Scientist: Our nanobody covers a mostly helical surface on the pentacotripeptide-repeat region of a Selaginella moellendorffii PRORP domain-containing protein.

The target is: MPQRSVLSWNALVTAYAHSGHRREAVIAFQEMELEGFKPDEAGLMSVITACGHIGLLSHGCRYLSRMESDCGVAPLREHYCRMIDVLGKIGLLAEAEELIESMPYEPNLVELVSLLGACDVHRDRERGARVAERVAGIDPSSAAPYLILANLSSERKKKRLARTLKQIG

The starting binder is: QVQLQESGGGLVQAGGSLRLSCAASGSTSDIGSMGWYRQAPGKEREFVAAIIRIGIATYADSVKGRFTISRDNAKNTVYLQMNSLKPEDTAVYYCAVTLRSQPFRKYWGQGTQVTVSS

Modelled complex:
Amino acid sequence: MPQRSVLSWNALVTAYAHSGHRREAVIAFQEMELEGFKPDEAGLMSVITACGHIGLLSHGCRYLSRMESDCGVAPLREHYCRMIDVLGKIGLLAEAEELIESMPYEPNLVELVSLLGACDVHRDRERGARVAERVAGIDPSSAAPYLILANLSSERKKKRLARTLKQIG
Amino acid sequence: QVQLQESGGGLVQAGGSLRLSCAASGSTSDIGSMGWYRQAPGKEREFVAAIIRIGIATYADSVKGRFTISRDNAKNTVYLQMNSLKPEDTAVYYCAVTLRSQPFRKYWGQGTQVTVSS
Repeated sequence: MPQRSVLSWNALVTAYAHSGHRREAVIAFQEMELEGFKPDEAGLMSVITACGHIGLLSHGCRYLSRMESDCGVAPLREHYCRMIDVLGKIGLLAEAEELIESMPYEPNLVELVSLLGACDVHRDRERGARVAERVAGIDPSSAAPYLILANLSSERKKKRLARTLKQIG
Repeated sequence: QVQLQESGGGLVQAGGSLRLSCAASGSTSDIGSMGWYRQAPGKEREFVAAIIRIGIATYADSVKGRFTISRDNAKNTVYLQMNSLKPEDTAVYYCAVTLRSQPFRKYWGQGTQVTVSS
């Protein structure tokens, strides 16, 4: 009988992760490594995301840190973006901000808006204000920072922000 | 309020190894990123490696595959294992940390000299 190939292993990991079978995705990824097959970009994306969702954050962090040395796959911006999103969703906002500042890519609106949204959900007013200023500095026409600051702010500040939003349209 | 003490620098022949350590003391409950920078004579200080509290490490291209950063959160200590050293690695190596409440401000150590002879 044919054994699983590198293509079928990576497809299996991705399929488990996509279908919500996150623990199975991690197990399949570990089995793929033990059998000597190298993970690809999509398999690494899947296992990092799955680790975040099932509370295996330390495993996900190790995969991201070692994927180039262990697997020959340089982390893409998208791998960092996925980890930032996971950290934000679970309320580890300081860690998400640290990762944005330490990753080998210049932060763009995608990462900053993701963190800003997490600040809104978790009611982190001081971090939200800092991140909103950065978003507005990169794209002064964006309404997102003003909308989120209004959600986090006092009623007086909400009125001022509402006037600014009306002006930028 | 954060004090940094580097150790482990010295003279080594090309191809050799050194392990740098940096222990943080004082107001350490809020330490976020820990890392290493270096400055060769006549050059600007350059990034070498950093590691955030949850263990994600980032390296400069010039040291990837040769240097490994790690940290012990219980001891507030960061390490830099430097293998396959080259004369180009000769520099003063500075420990740097940020606080999680102030992620844009770096606190610096005094530096430790690393000299790699050919």

What is that surface like?

Colleague: It has a hydrophobic patch, including Cys61, Leu64, Leu87 and Leu99, beside an acidic stretch containing Glu95, Glu97, Glu98 and Glu101. Numbering is sequential along each chain. All structures and outcomes here are a model's predictions, plausible but unconfirmed by measurement.

Scientist: The first round changes the binder's CDR2: isoleucine 54 to aspartate and isoleucine 56 to leucine.

Colleague: Ile54 rests on the target's Cys61, Leu87 and Glu95, and Ile56 on its Cys61, Leu64 and Leu99. The calculation strongly disfavors the pair and finds no reliable pose. Aspartate probably suits neither the oily patch nor nearby Glu95, though leucine's shape could also matter.

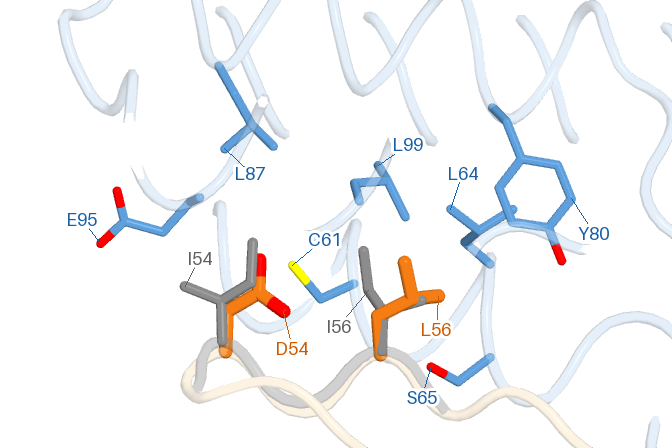
Isoleucine 54 to aspartate and isoleucine 56 to leucine, overlaid on the earlier pose, with old side chains gray, new ones orange, and target residues including Cys61, Leu87 and Leu99 blue. Throughout, dashed lines are the polar contacts of just the one model drawn; the text follows the consensus of the predictions, so the two can differ.

Scientist: What about isoleucine 56 to methionine, with phenylalanine 104 to leucine in CDR3?

Colleague: Ile56 sits in that patch, while Phe104 lies against the target's Glu101 and Arg134. This is computed to be very unfavorable, with no dependable placement. Both replacements stay hydrophobic, so shape may count.

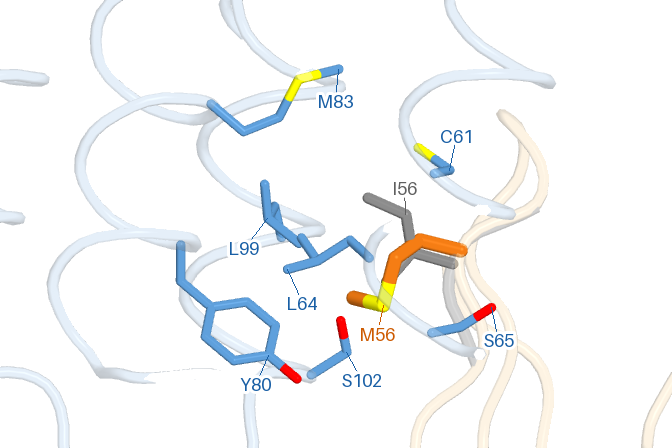
Isoleucine 56 to methionine, with target Cys61, Leu64 and Leu99.

Scientist: And serine 33 to proline in CDR1, with phenylalanine 104 to tryptophan?

Colleague: Ser33 grazes the target's Glu98, and Phe104 meets its Glu101 and Arg134. The calculation favors this, making it the running best. Pro33 packs against Glu98, while Trp104 holds no consistent contact. Proline may steady the loop, but the credit can't be divided.

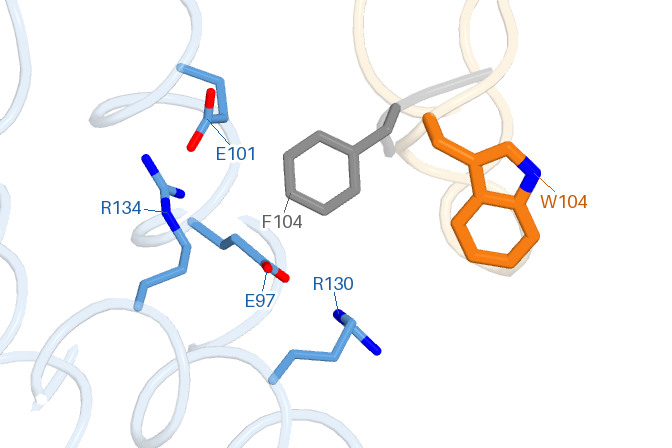
Phenylalanine 104 to tryptophan, with target Glu97, Glu101, Arg130 and Arg134.

Scientist: Next, glycine 55 to serine and proline 103 to threonine?

Colleague: Gly55's backbone hydrogen-bonds to the target's Ser65, and Pro103 leans on its Arg130. The pair is disfavored by the calculation. Ser55 only brushes Ser65 and Thr103 has no lasting contact, so either loss could be responsible.

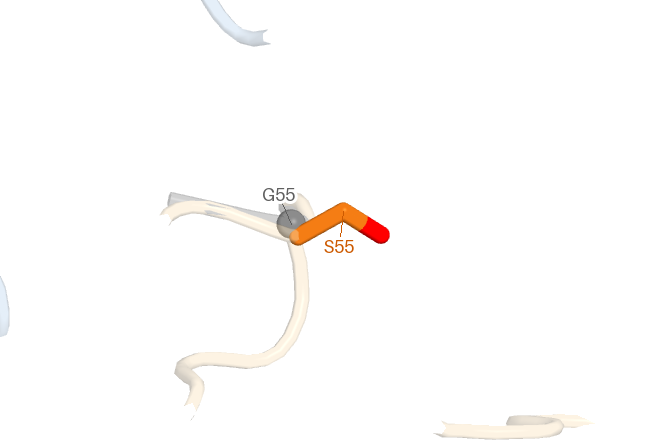
Glycine 55 to serine, with no target residue near enough to draw.

Scientist: Glycine 32 to aspartate, alongside isoleucine 56 to valine?

Colleague: Gly32 skims the target's Glu98, and Ile56 fills the hydrophobic patch. These are computed to be strongly unfavorable, leaving the pose uncertain. Aspartate may repel Glu98, and the shorter valine may leave a gap.

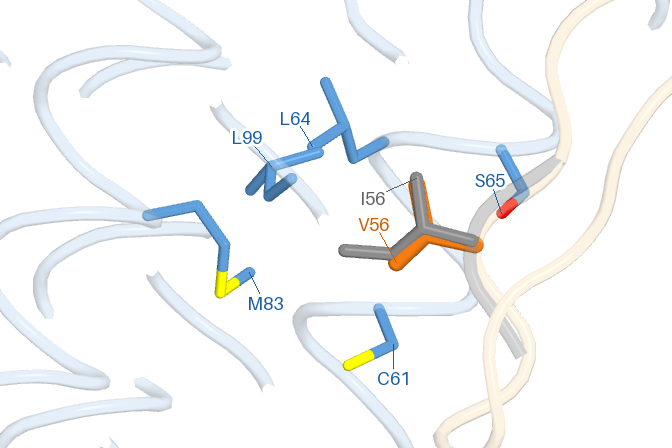
Isoleucine 56 to valine, overlaid on the earlier pose, with target Cys61, Leu64 and Leu99.

Scientist: How about isoleucine 52 to valine and threonine 58 to phenylalanine?

Colleague: Ile52 contacts the target's Glu98 and Leu99. Thr58 touches its Pro104 and hydrogen-bonds to its Ser102 backbone. The calculation is about neutral, so the running best stands. Val52 loses Leu99, while Phe58 trades the hydrogen bond for packing on the target's Tyr80, Leu99, Ser102, Met103 and Pro104. Gains and losses may cancel.

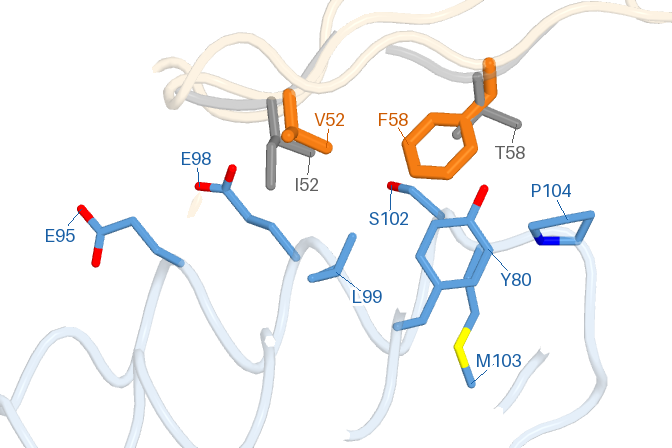
Threonine 58 to phenylalanine and isoleucine 52 to valine, with target Tyr80, Glu98, Leu99 and Pro104.

Scientist: Proline 33 to glutamate, with glycine 55 to serine?

Colleague: Pro33 rests on the target's Glu98, and Gly55 bonds to its Ser65. The calculation heavily disfavors them, and no clear pose emerges. Ser55 appeared in a milder loss earlier, so repulsion between the new glutamate and Glu98 plausibly contributes.

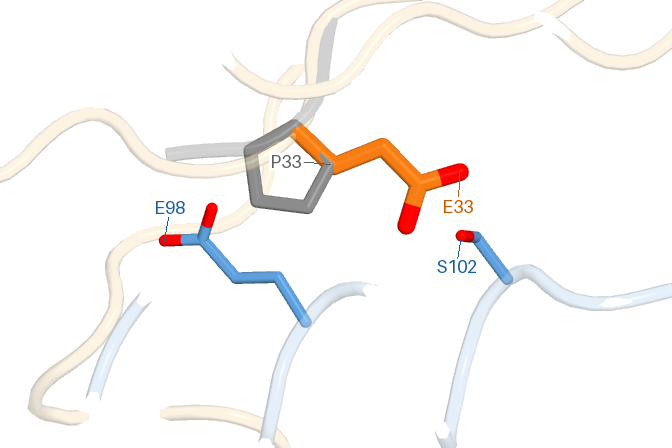
Proline 33 to glutamate, overlaid on the earlier pose, with target Glu98 and Ser102.

Scientist: Then glycine 32 to arginine and arginine 53 to threonine?

Colleague: Both original residues lightly touch the target's Glu98. This round is computed to be highly unfavorable, without a trustworthy pose. Such faint contacts don't explain it, although the loop may need glycine's flexibility, or Arg53's charge may matter.

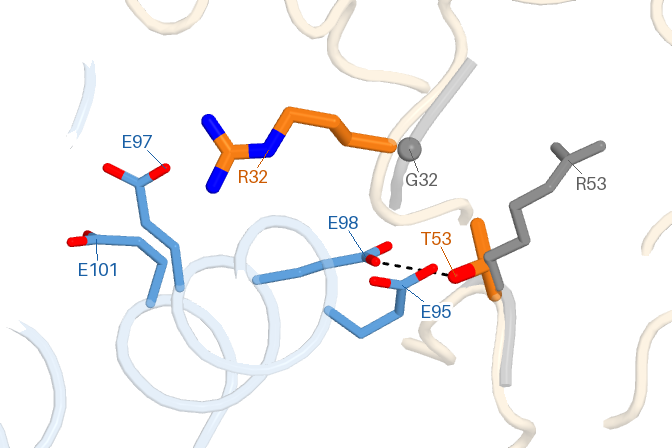
Arginine 53 to threonine and glycine 32 to arginine, with target Glu95, Glu97, Glu98 and Glu101.

Scientist: Isoleucine 52 to valine, now with arginine 53 to tyrosine?

Colleague: Ile52 lies on the target's Glu98 and Leu99, with Arg53 just reaching Glu98. The combination is strongly disfavored by the calculation, which cannot place it confidently. Val52 was tolerated alongside Phe58, so suspicion falls on removing a positive charge near the glutamates.

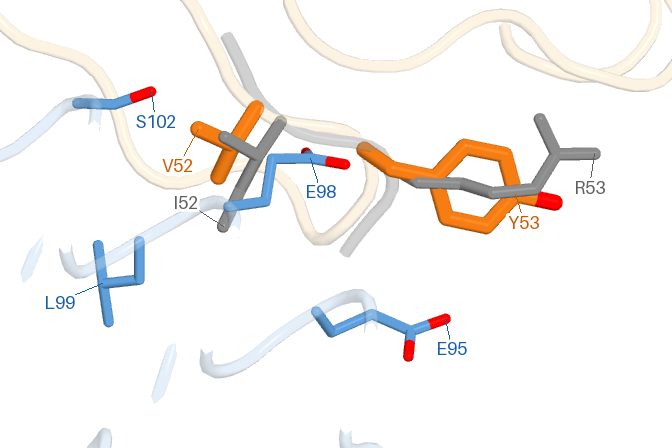
Isoleucine 52 to valine and arginine 53 to tyrosine, with target Glu95, Glu98 and Leu99.

Scientist: Isoleucine 52 to glutamine and isoleucine 54 to arginine?

Colleague: Between them, these isoleucines cover the target's Cys61, Leu87, Glu95, Glu98 and Leu99. Replacing them is computed to be very unfavorable, and the pose becomes unreliable. Both charges tried at 54 accompany large losses, suggesting it needs a nonpolar side chain.

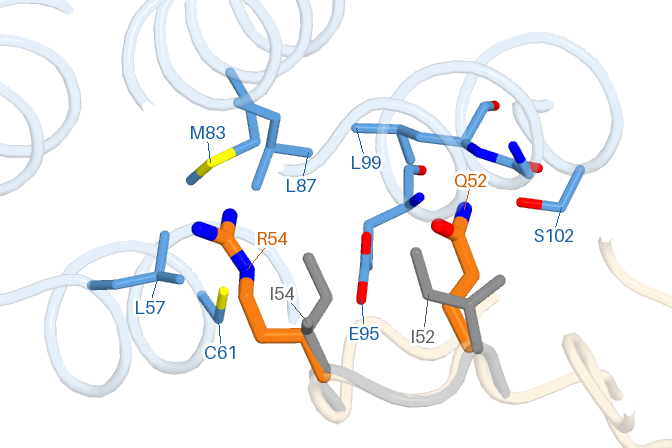
Isoleucine 52 to glutamine and isoleucine 54 to arginine, overlaid on the earlier pose, with target Cys61, Leu87, Glu95 and Leu99.

Scientist: What of alanine 57 to proline, with threonine 98 to serine in CDR3?

Colleague: Ala57's backbone hydrogen-bonds to the target's Ser65, while Thr98 has no regular partner. The pair is favored by the calculation and becomes the running best. Pro57 now packs on Ser65 instead, and Ser98 hydrogen-bonds to the target's Glu101. The binder's Pro103 and Trp104 gain contact with target Glu97, Trp104 through a hydrogen bond. Trp104 also reaches target Ile100, though Ile54 leaves Cys61. CDR3 seems better seated.

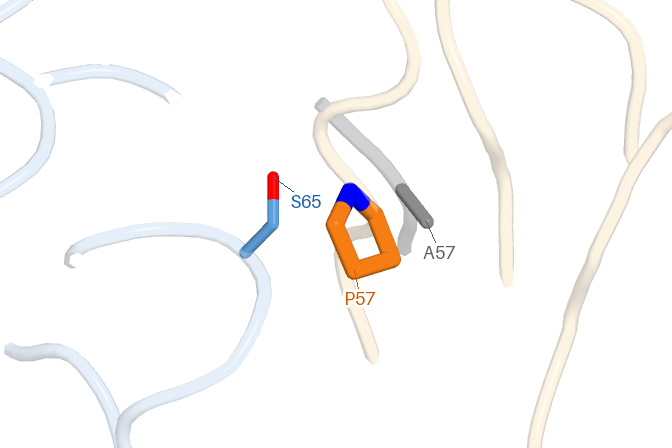
Alanine 57 to proline, with target Ser65.

Scientist: Proline 33 to leucine and glycine 55 to phenylalanine?

Colleague: Their target partners are Glu98 and Ser65, respectively. The calculation disfavors this by a wide margin. Leu33 shifts to the target's Ser102, and Phe55 hardly meets Ser65. The binder's Ser98 loses its bond to Glu101, and Arg100 its packing on Glu98. Added bulk probably displaces the loops.

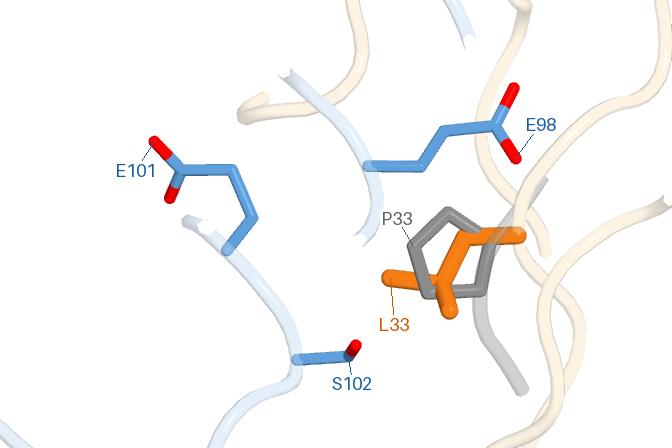
Proline 33 to leucine, with target Glu98, Glu101 and Ser102.

Scientist: Tyrosine 59 to phenylalanine in CDR2, and glutamine 102 to threonine in CDR3?

Colleague: Tyr59 grazes the target's Pro104, and Gln102 has no stable contact. This is computed to be favorable, so both mutations join the running best. Phe59 still only grazes and Thr102 finds no partner, leaving the gain unexplained by contacts.

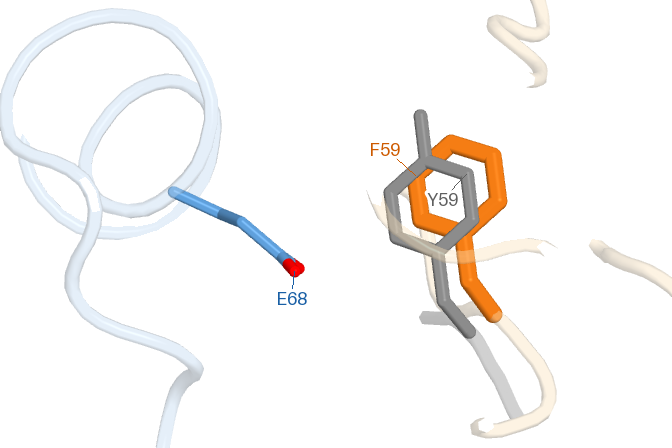
Tyrosine 59 to phenylalanine, with target Glu68.

Scientist: Serine 98 to glycine, plus arginine 100 to proline?

Colleague: Ser98 bonds to the target's Glu101. Arg100 packs on its Ala94 and Glu98 and forms salt bridges with Glu95 and Glu98. The calculation strongly disfavors the change. Gly98 loses contact and Pro100 merely brushes the surface, so the missing polar bonds are the likely cost.

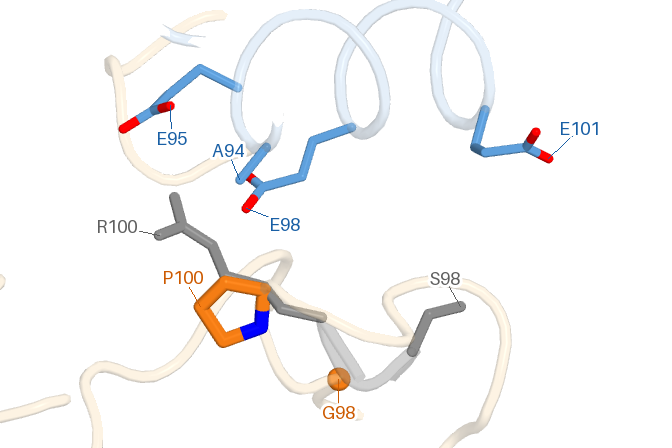
Arginine 100 to proline and serine 98 to glycine, with target Ala94, Glu95, Glu98 and Glu101.

Scientist: And proline 57 to serine, with serine 98 to tryptophan?

Colleague: Pro57 sits against the target's Ser65, and Ser98 bonds to its Glu101. The result is computed to be far less favorable. Ser57 restores the backbone hydrogen bond, but Trp98 swaps its bond for packing on target Glu101 and Ser102, and the binder's Arg100 leaves Ala94. Tryptophan may crowd CDR3.

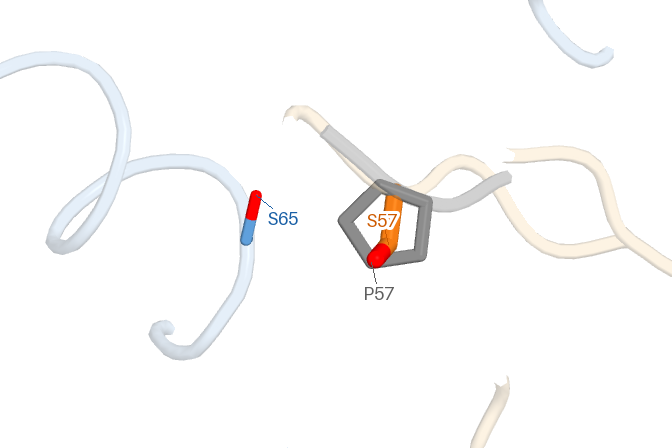
Proline 57 to serine, with target Ser65.

Scientist: Which design comes out best overall?

Colleague: The one carrying Pro33, Pro57, Phe59, Ser98, Thr102 and Trp104. The calculation greatly favors it over the start and models its interface confidently.

Its sequence is: QVQLQESGGGLVQAGGSLRLSCAASGSTSDIGPMGWYRQAPGKEREFVAAIIRIGIPTFADSVKGRFTISRDNAKNTVYLQMNSLKPEDTAVYYCAVSLRSTPWRKYWGQGTQVTVSS

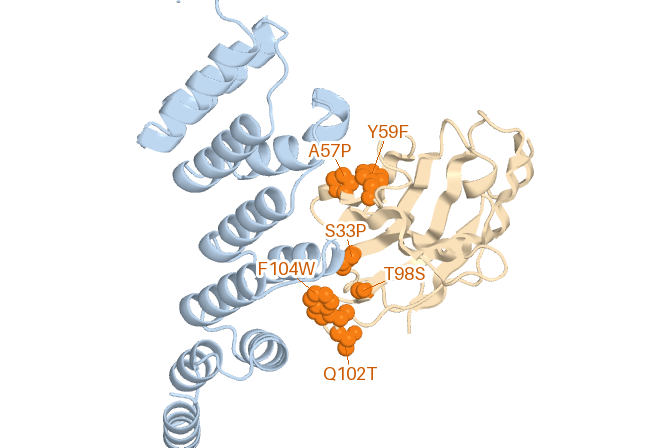
The whole final complex, with the target pale blue, the binder pale orange, and side chains that differ from the start as orange spheres.

Scientist: So what does this target want from a binder?

Colleague: The predictions favor the binder's Ile52, Ile54 and Ile56 over the hydrophobic patch, with Gly55 and Pro57 near target Ser65. Position 58 can offer threonine's hydrogen bond or, apparently, aromatic packing. Along the target's acidic stretch, they favor Pro33 and Arg53 at Glu98, Arg100 bridging Glu95 and Glu98, and small, polar Ser98 bonding to Glu101. The binder's Pro103 and Trp104 extend the interface to target Glu97, Arg130 and Arg134.

Since the mutations come in pairs, individual preferences remain inferences. Still, the predictions argue against charge at binder position 54, reshaping Ile56, replacing Gly32 or Gly55, acid at 33, bulk at 33 or 98, and removing either Arg53 or Arg100.